Side-chain changes in a minibinder against a cyanobacterial DUF4351 protein

The target is a DUF4351 domain-containing protein from Cyanophyceae.

Target sequence: MAKTLISRDLLQHWLNENVRHAHERGVETGKRQGFKDGQQAGAAFVLQILLEQRLGVLDADLHRWIAELSLSQLCALAVHLPQVTTPADLYAWLKQA

Starting binder: MPPPPAGRDRADEYERVGEEFVRVLLDDPDADAARVVAFILSILPNPSPDFLEFLLRIFRVVKEERRRAA

Predicted starting complex, target first:
């Protein structure tokens, strides 16, 4: 049994399975507000750092807007990130999100 | 030491994990997904699958962009 490294495909499969199972259970436990706030805050922080590295310092309105996105919206923005090359691209996405 | 105020202690923890994730991702451009997950698990023992999914999406986006730039 291999114990030293996890293959990329195996890791991706494991994460996909665990995301699906946790999602099914998470729908039933809506009262873990602190847990959801932590995840959302962490995800927003990651995206703010990466966006500032791509676009330069974000103005306060953009920074606040991203900080208020849901985790689902933050995941969608992460997928869209390769298409965000200017602050205008970010504004356009946020207005339709 | 008093416990942190309710409602903020987990946010600060996840923000710290996110910052370290970005630092590792940028400092080691050849890092694979297994190394990144092992790093996250060393810091945050029970991350939610939704948060792991988010981090994996970021990892894939950054790695694909780096591959195309090379």
């Amino acid at each position: 049994m291999a114990k030293t490294l996890i293959s990329r495909d195996l890791l991706q499969h494991w994460l996909n399975e665990n995301v699906r199972h946790a999602h099914e259970r998470g729908v039933e436990t809506g009262k873990r507000q602190g847990f959801k706030d932590g995840q959302q805050a962490g995800a927003a922080f990651v995206l703010q750092i990466l966006l500032e590295q791509r676009l330069g310092v974000l103005d306060a309105d953009l920074h606040r807007w991203i900080a208020e996105l849901s985790l689902s919206q933050l995941c969608a923005l992460a997928v869209h990130l390769p298409q965000v090359t200017t602050p205008a691209d970010l504004y356009a996405w946020l207005k339709q999100a | 030491m008093p416990p942190p105020p309710a409602g903020r202690d987990r946010a600060d923890e996840y923000e710290r994990v996110g910052e370290e994730f970005v630092r590792v991702l940028l400092d080691d451009p050849d890092a694979d997904a297994a190394r990144v997950v092992a790093f996250i698990l060393s810091i945050l023992p029970n991350p939610s699958p939704d948060f792991l999914e988010f981090l994996l999406r970021i990892f894939r986006v950054v790695k694909e962009e780096r591959r195309r730039a090379a």

All structures and binding outcomes here are computer predictions, not measurements.

If I58F were made, predicted binding would be severely compromised. The starting design remains the running best. Its I58, in helix 3, rests against the target's V46, L47, L50 and A78, whereas the mutant has no reliably predicted placement on the target. Phenylalanine is suitably hydrophobic, so the likely problem is a rigid ring too bulky for this space.

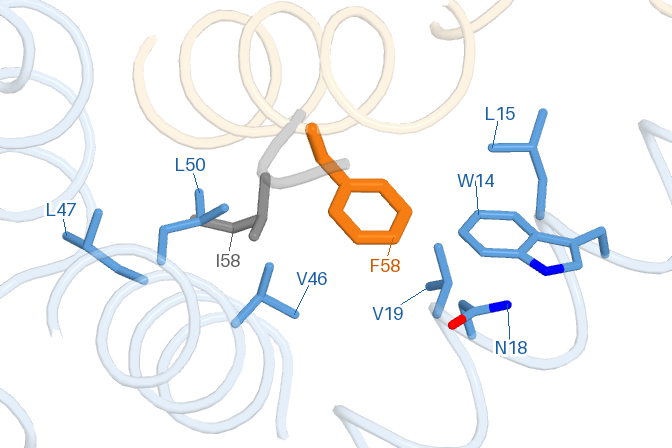
I58F beside target V46, L47 and L50, with the old side chain gray, the new one orange and target residues blue. Only one of the repeated predictions is pictured each time, with dashes for its possible hydrogen bonds; the text goes by what most predictions agree on, which may be fewer bonds.

Relative to the running best, E15K+R23E+V61T is predicted to bind better, and all three swaps are carried forward. In helix 1, E15 touches target F45, while K15 reaches A41 as well, plausibly through lysine's longer hydrocarbon stem. Position 23 has no steady contact either way, and T61 keeps valine's contact with target P82. The binder also shifts, bringing its L26 onto target L50. The added packing may help, but no single swap can take the credit.

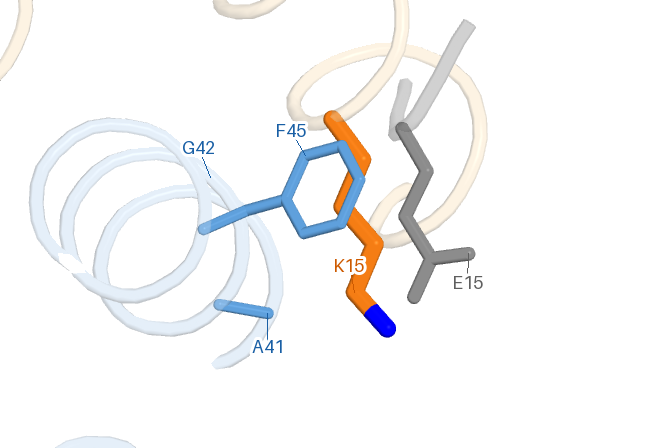
E15K with target A41, G42 and F45.

K15F+S48F+R60L in the binder is predicted to weaken binding sharply and is dropped. No dependable complex emerges. The mutant puts bulky rings in place of K15, which lies on target A41 and F45, and the loop residue S48, which touches target F35 and hydrogen-bonds to Q39. R60 has no steady contact to lose. Crowding at either ring is a possible cause.

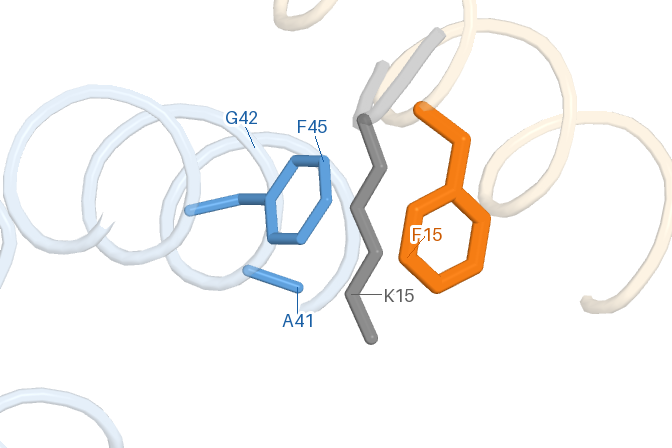
K15F, overlaid on the earlier pose, with target A41, G42 and F45.

The L41I+F54L variant's predicted binding falls far below the running best, and its position on the target is uncertain. Binder L41, in helix 2, makes no steady contact, but F54 in helix 3 lies against the target's A43, V46, L47, L71, L74 and C75. Leucine probably cannot fill this broad hydrophobic pocket as a flat ring does, though L41I may contribute.

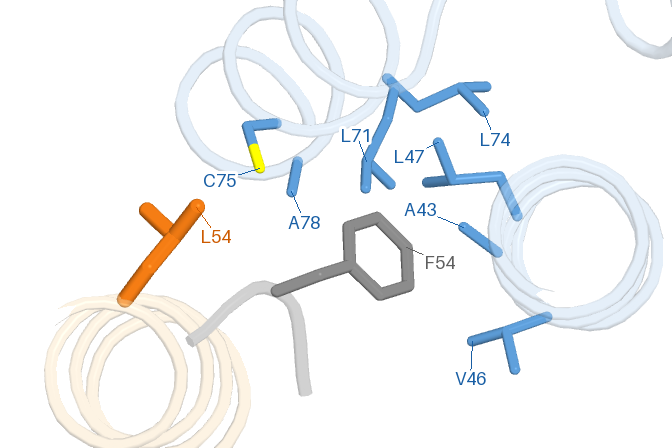
F54L, overlaid on the earlier pose, with target A43, V46, L47, L71, L74 and C75.

If V37A+F51Y+L56A were made, binding would be expected to suffer, so the running best stands. In helix 3, F51 covers target Q39 and G42; tyrosine keeps Q39 but meets A43 and L71 in place of G42. The binder moves, and its E19 and L26 lose target I49 and L50, respectively. Neither V37 nor L56 steadily touches the target, but trimming them could loosen the binder's own fold, so the added hydroxyl is only one suspect.

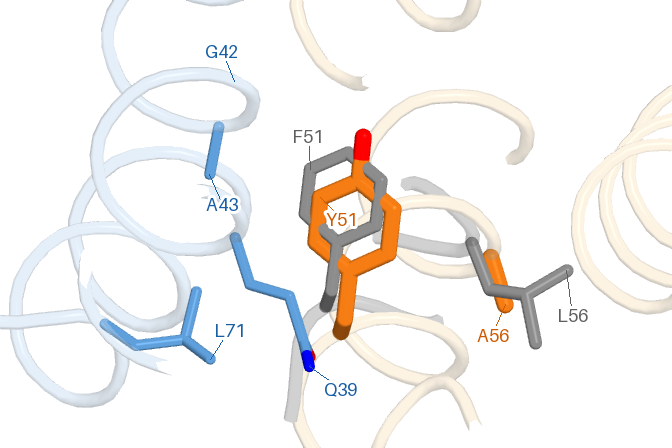
F51Y and L56A with target Q39, G42, A43 and L71.

Relative to the running best, A33E+E65K is predicted to bind far worse. The model cannot settle on a bound arrangement. Binder A33 has no steady contact, while E65, in helix 3, forms a salt bridge with target R54 and touches P82. Lysine would turn that attraction into repulsion, the likeliest explanation, although A33E is not tested separately.

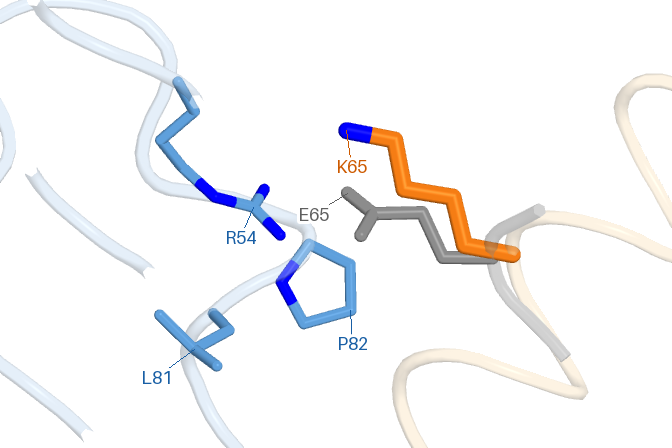
E65K, overlaid on the earlier pose, with target R54, L81 and P82.

D12E+S48G+R57K in the binder is predicted to strengthen binding, and the mutant becomes the running best. Position 12 stays without a steady contact, and K57 sits on target C75 as arginine does. G48 gives up serine's hydrogen bond to target Q39 and only grazes F35 and Q39, so that bond appears dispensable. Glycine may let the loop relax as the binder shifts, but the contacts do not explain the gain.

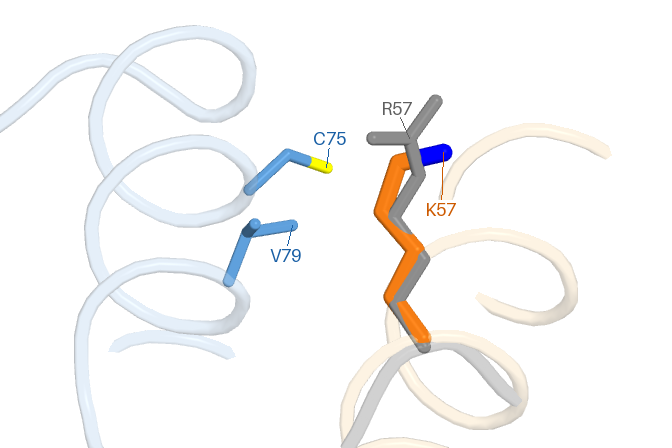
R57K with target C75 and V79.

The D9Y variant's predicted binding outperforms the running best, and the swap is kept. D9, in the loop before helix 1, has no steady contact, and tyrosine merely brushes target G38. Farther away, binder F54 picks up target L71 again and T61 gains V79. The benefit belongs to this swap, but it may come indirectly, through better seating of helix 3.

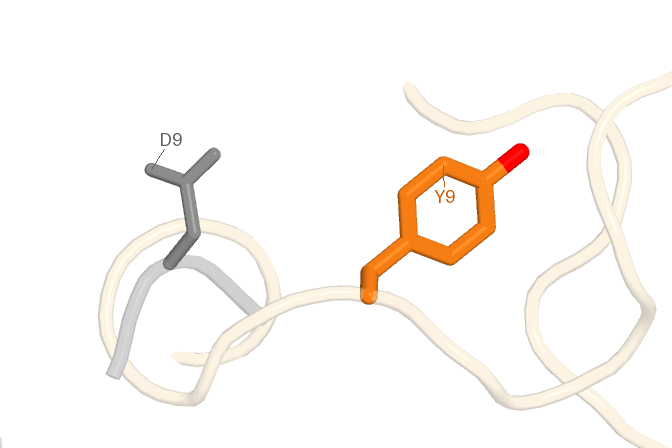
D9Y, with no target residue close enough to be drawn.

If F54Y+E65K were made, modelled binding would be badly compromised, and the pair is set aside. No convincing complex is predicted. Tyrosine would bring a polar hydroxyl into the nonpolar pocket around target L47 and L74, while lysine again removes the salt bridge to target R54. Because E65K also appears in an earlier heavy loss, this says little about tyrosine alone.

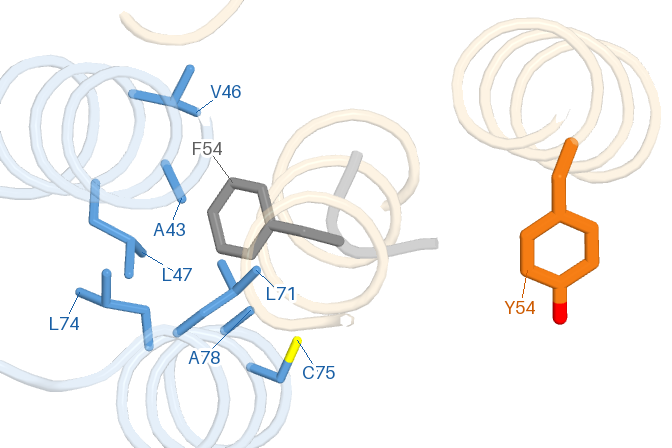
F54Y, overlaid on the earlier pose, with target A43, V46, L47, L71, L74 and C75.

Relative to the running best, K15P+F54T is expected to bind much worse, with no well-defined binding mode. Proline removes the lysine that lies on target A41 and F45, and it tends to disrupt helices. Threonine is small and polar, and would leave much of the pocket around binder F54 empty. Either could account for the loss.

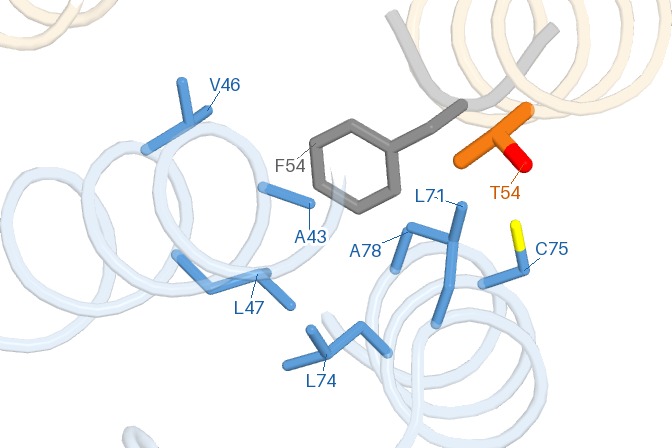
F54T, overlaid on the earlier pose, with target A43, V46, L47, L71, L74 and C75.

I58V in the binder is predicted to leave binding about as it is, so isoleucine stays. The shorter valine keeps target V46 but loses L47, L50 and A78. As the binder shifts, a backbone hydrogen bond to target Q39 passes from its F51 to its P47, and F51 gains target A43. These adjustments may offset the lost packing. The site seems to tolerate a smaller side chain far more readily than a ring.

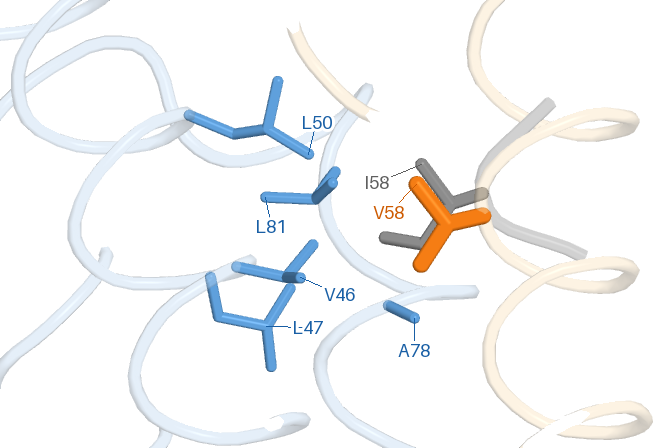
I58V with target V46, L47, L50, A78 and L81.

The K15R+K57E+I58L variant's predicted binding trails the running best by a wide margin. R15 keeps target F45 but loses A41, E57 leaves target C75 and only skims V79, and L58 holds target L47, L50 and A78 without V46. In the shifted complex, binder V22 loses target V46 and F54 loses L71. Binder D50 gains a backbone hydrogen bond to target Q39 and L55 reaches V46, apparently without compensating. With all three swaps at the interface, the cause cannot be isolated.

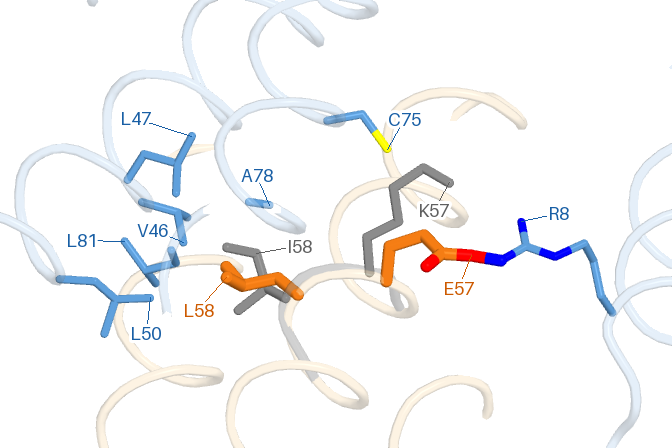
I58L and K57E with target V46, L47, L50, C75 and A78.

If L41N+D50E were made, binding would be expected to improve, and both swaps join the running best. Binder position 41 has no steady contact before or after, and E50, in helix 3, leans on target L71 as aspartate does. Binder V22 and F54 actually lose target V46 and L71, respectively, so the contacts leave the gain unexplained. Glutamate's greater preference for helices may play a part.

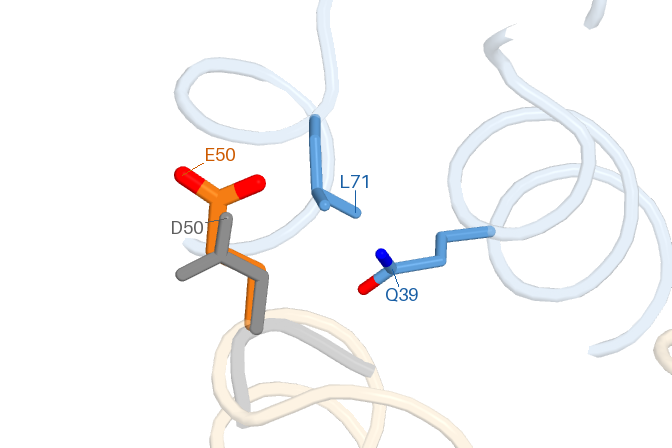
D50E with target Q39 and L71.

Relative to the running best, Y14S is predicted to bind far worse, and the binder no longer finds a dependable position. Y14, in helix 1, lies over target G38 and Q39. Glycine leaves an open patch on the target helix that a broad ring can cover, and serine is presumably too short to do so. As a lone swap, this ties the loss directly to position 14.

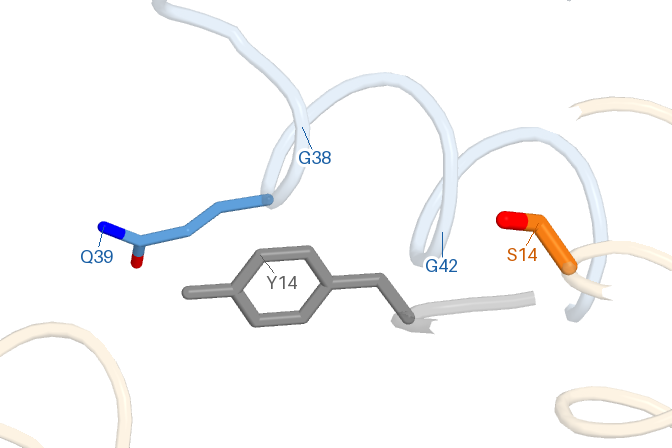
Y14S, overlaid on the earlier pose, with target G38, Q39 and G42.

G7E+E19I+I58L in the binder is predicted to weaken binding greatly and is not kept. The loop residue G7 grazes target Q39, whereas glutamate touches G34 and comes near the like charge of target D37. Position 19 moves from target I49 to F45, and L58 loses target L47 while keeping L50 and A78. The binder shifts, and its F54 gains target A78. Charge repulsion may matter, as may leucine's different branching, since both mutants carrying I58L fare poorly.

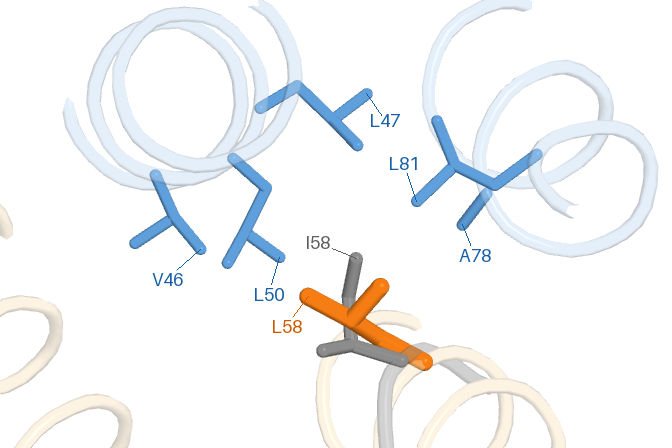
I58L with target V46, L47, L50, A78 and L81.

The F51I+F54M variant's predicted binding drops well below the running best, a large loss with no reliable bound structure. Binder F51 covers target Q39 and G42 and hydrogen-bonds to Q39 through its backbone, while F54 fills the neighboring pocket. Both replacements are hydrophobic, which suggests that ring shape matters at one position or both.

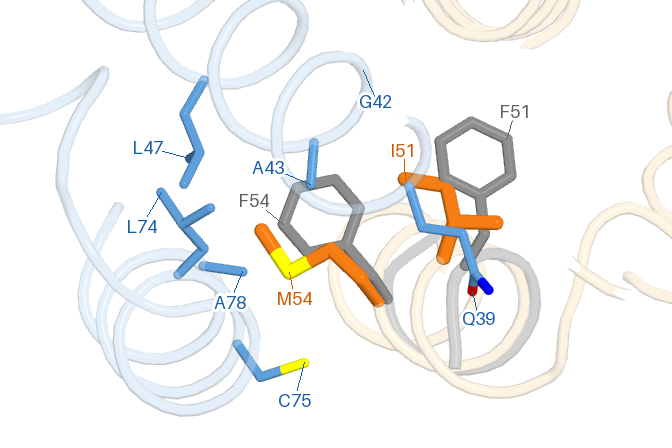
F54M and F51I, overlaid on the earlier pose, with target Q39, G42, A43, L47, L74 and C75.

The best design overall carries D9Y+D12E+E15K+R23E+L41N+S48G+D50E+R57K+V61T. It is predicted to bind far better than the start, with a confidently modelled interface.

Final binder: MPPPPAGRYRAEEYKRVGEEFVEVLLDDPDADAARVVAFINSILPNPGPEFLEFLLKIFRTVKEERRRAA

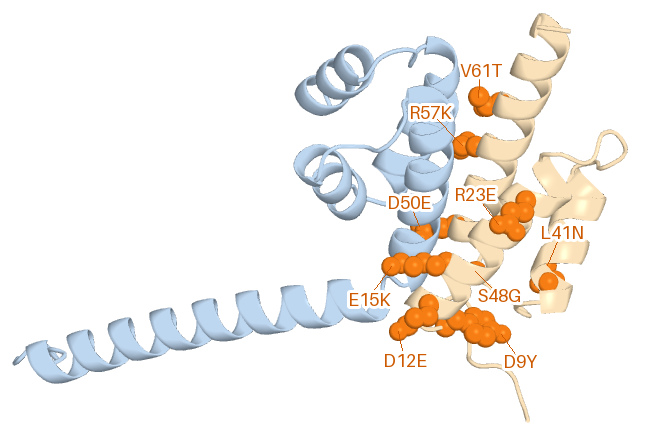
The whole final complex, with the target pale blue, the binder pale orange and the side chains that differ from the start as orange spheres.

For this target, the predictions favor a hydrophobic center on binder helix 3. That means F54 in the pocket formed by target A43, V46, L47, L74 and C75, F51 over target Q39 and G42, and isoleucine or valine at 58. Every replacement of F51 or F54 loses, though always alongside other swaps. The predictions also favor an acidic residue at 65 opposite target R54, and a large ring at 14 over target G38.

Around that center, the preferred design places K15 on target A41 and F45, E19 on I49, V22 and L26 on L50, E50 on L71, K57 on C75, and T61 on V79 and P82. Tyrosine at 9 is favored on its own, and glycine at 48 as part of a group. The clearest things to avoid are a bulky ring at 58 and a small polar residue at 14. On less direct evidence, the predictions also disfavor leucine at 58, a positive charge facing target R54 and a negative charge near target D37.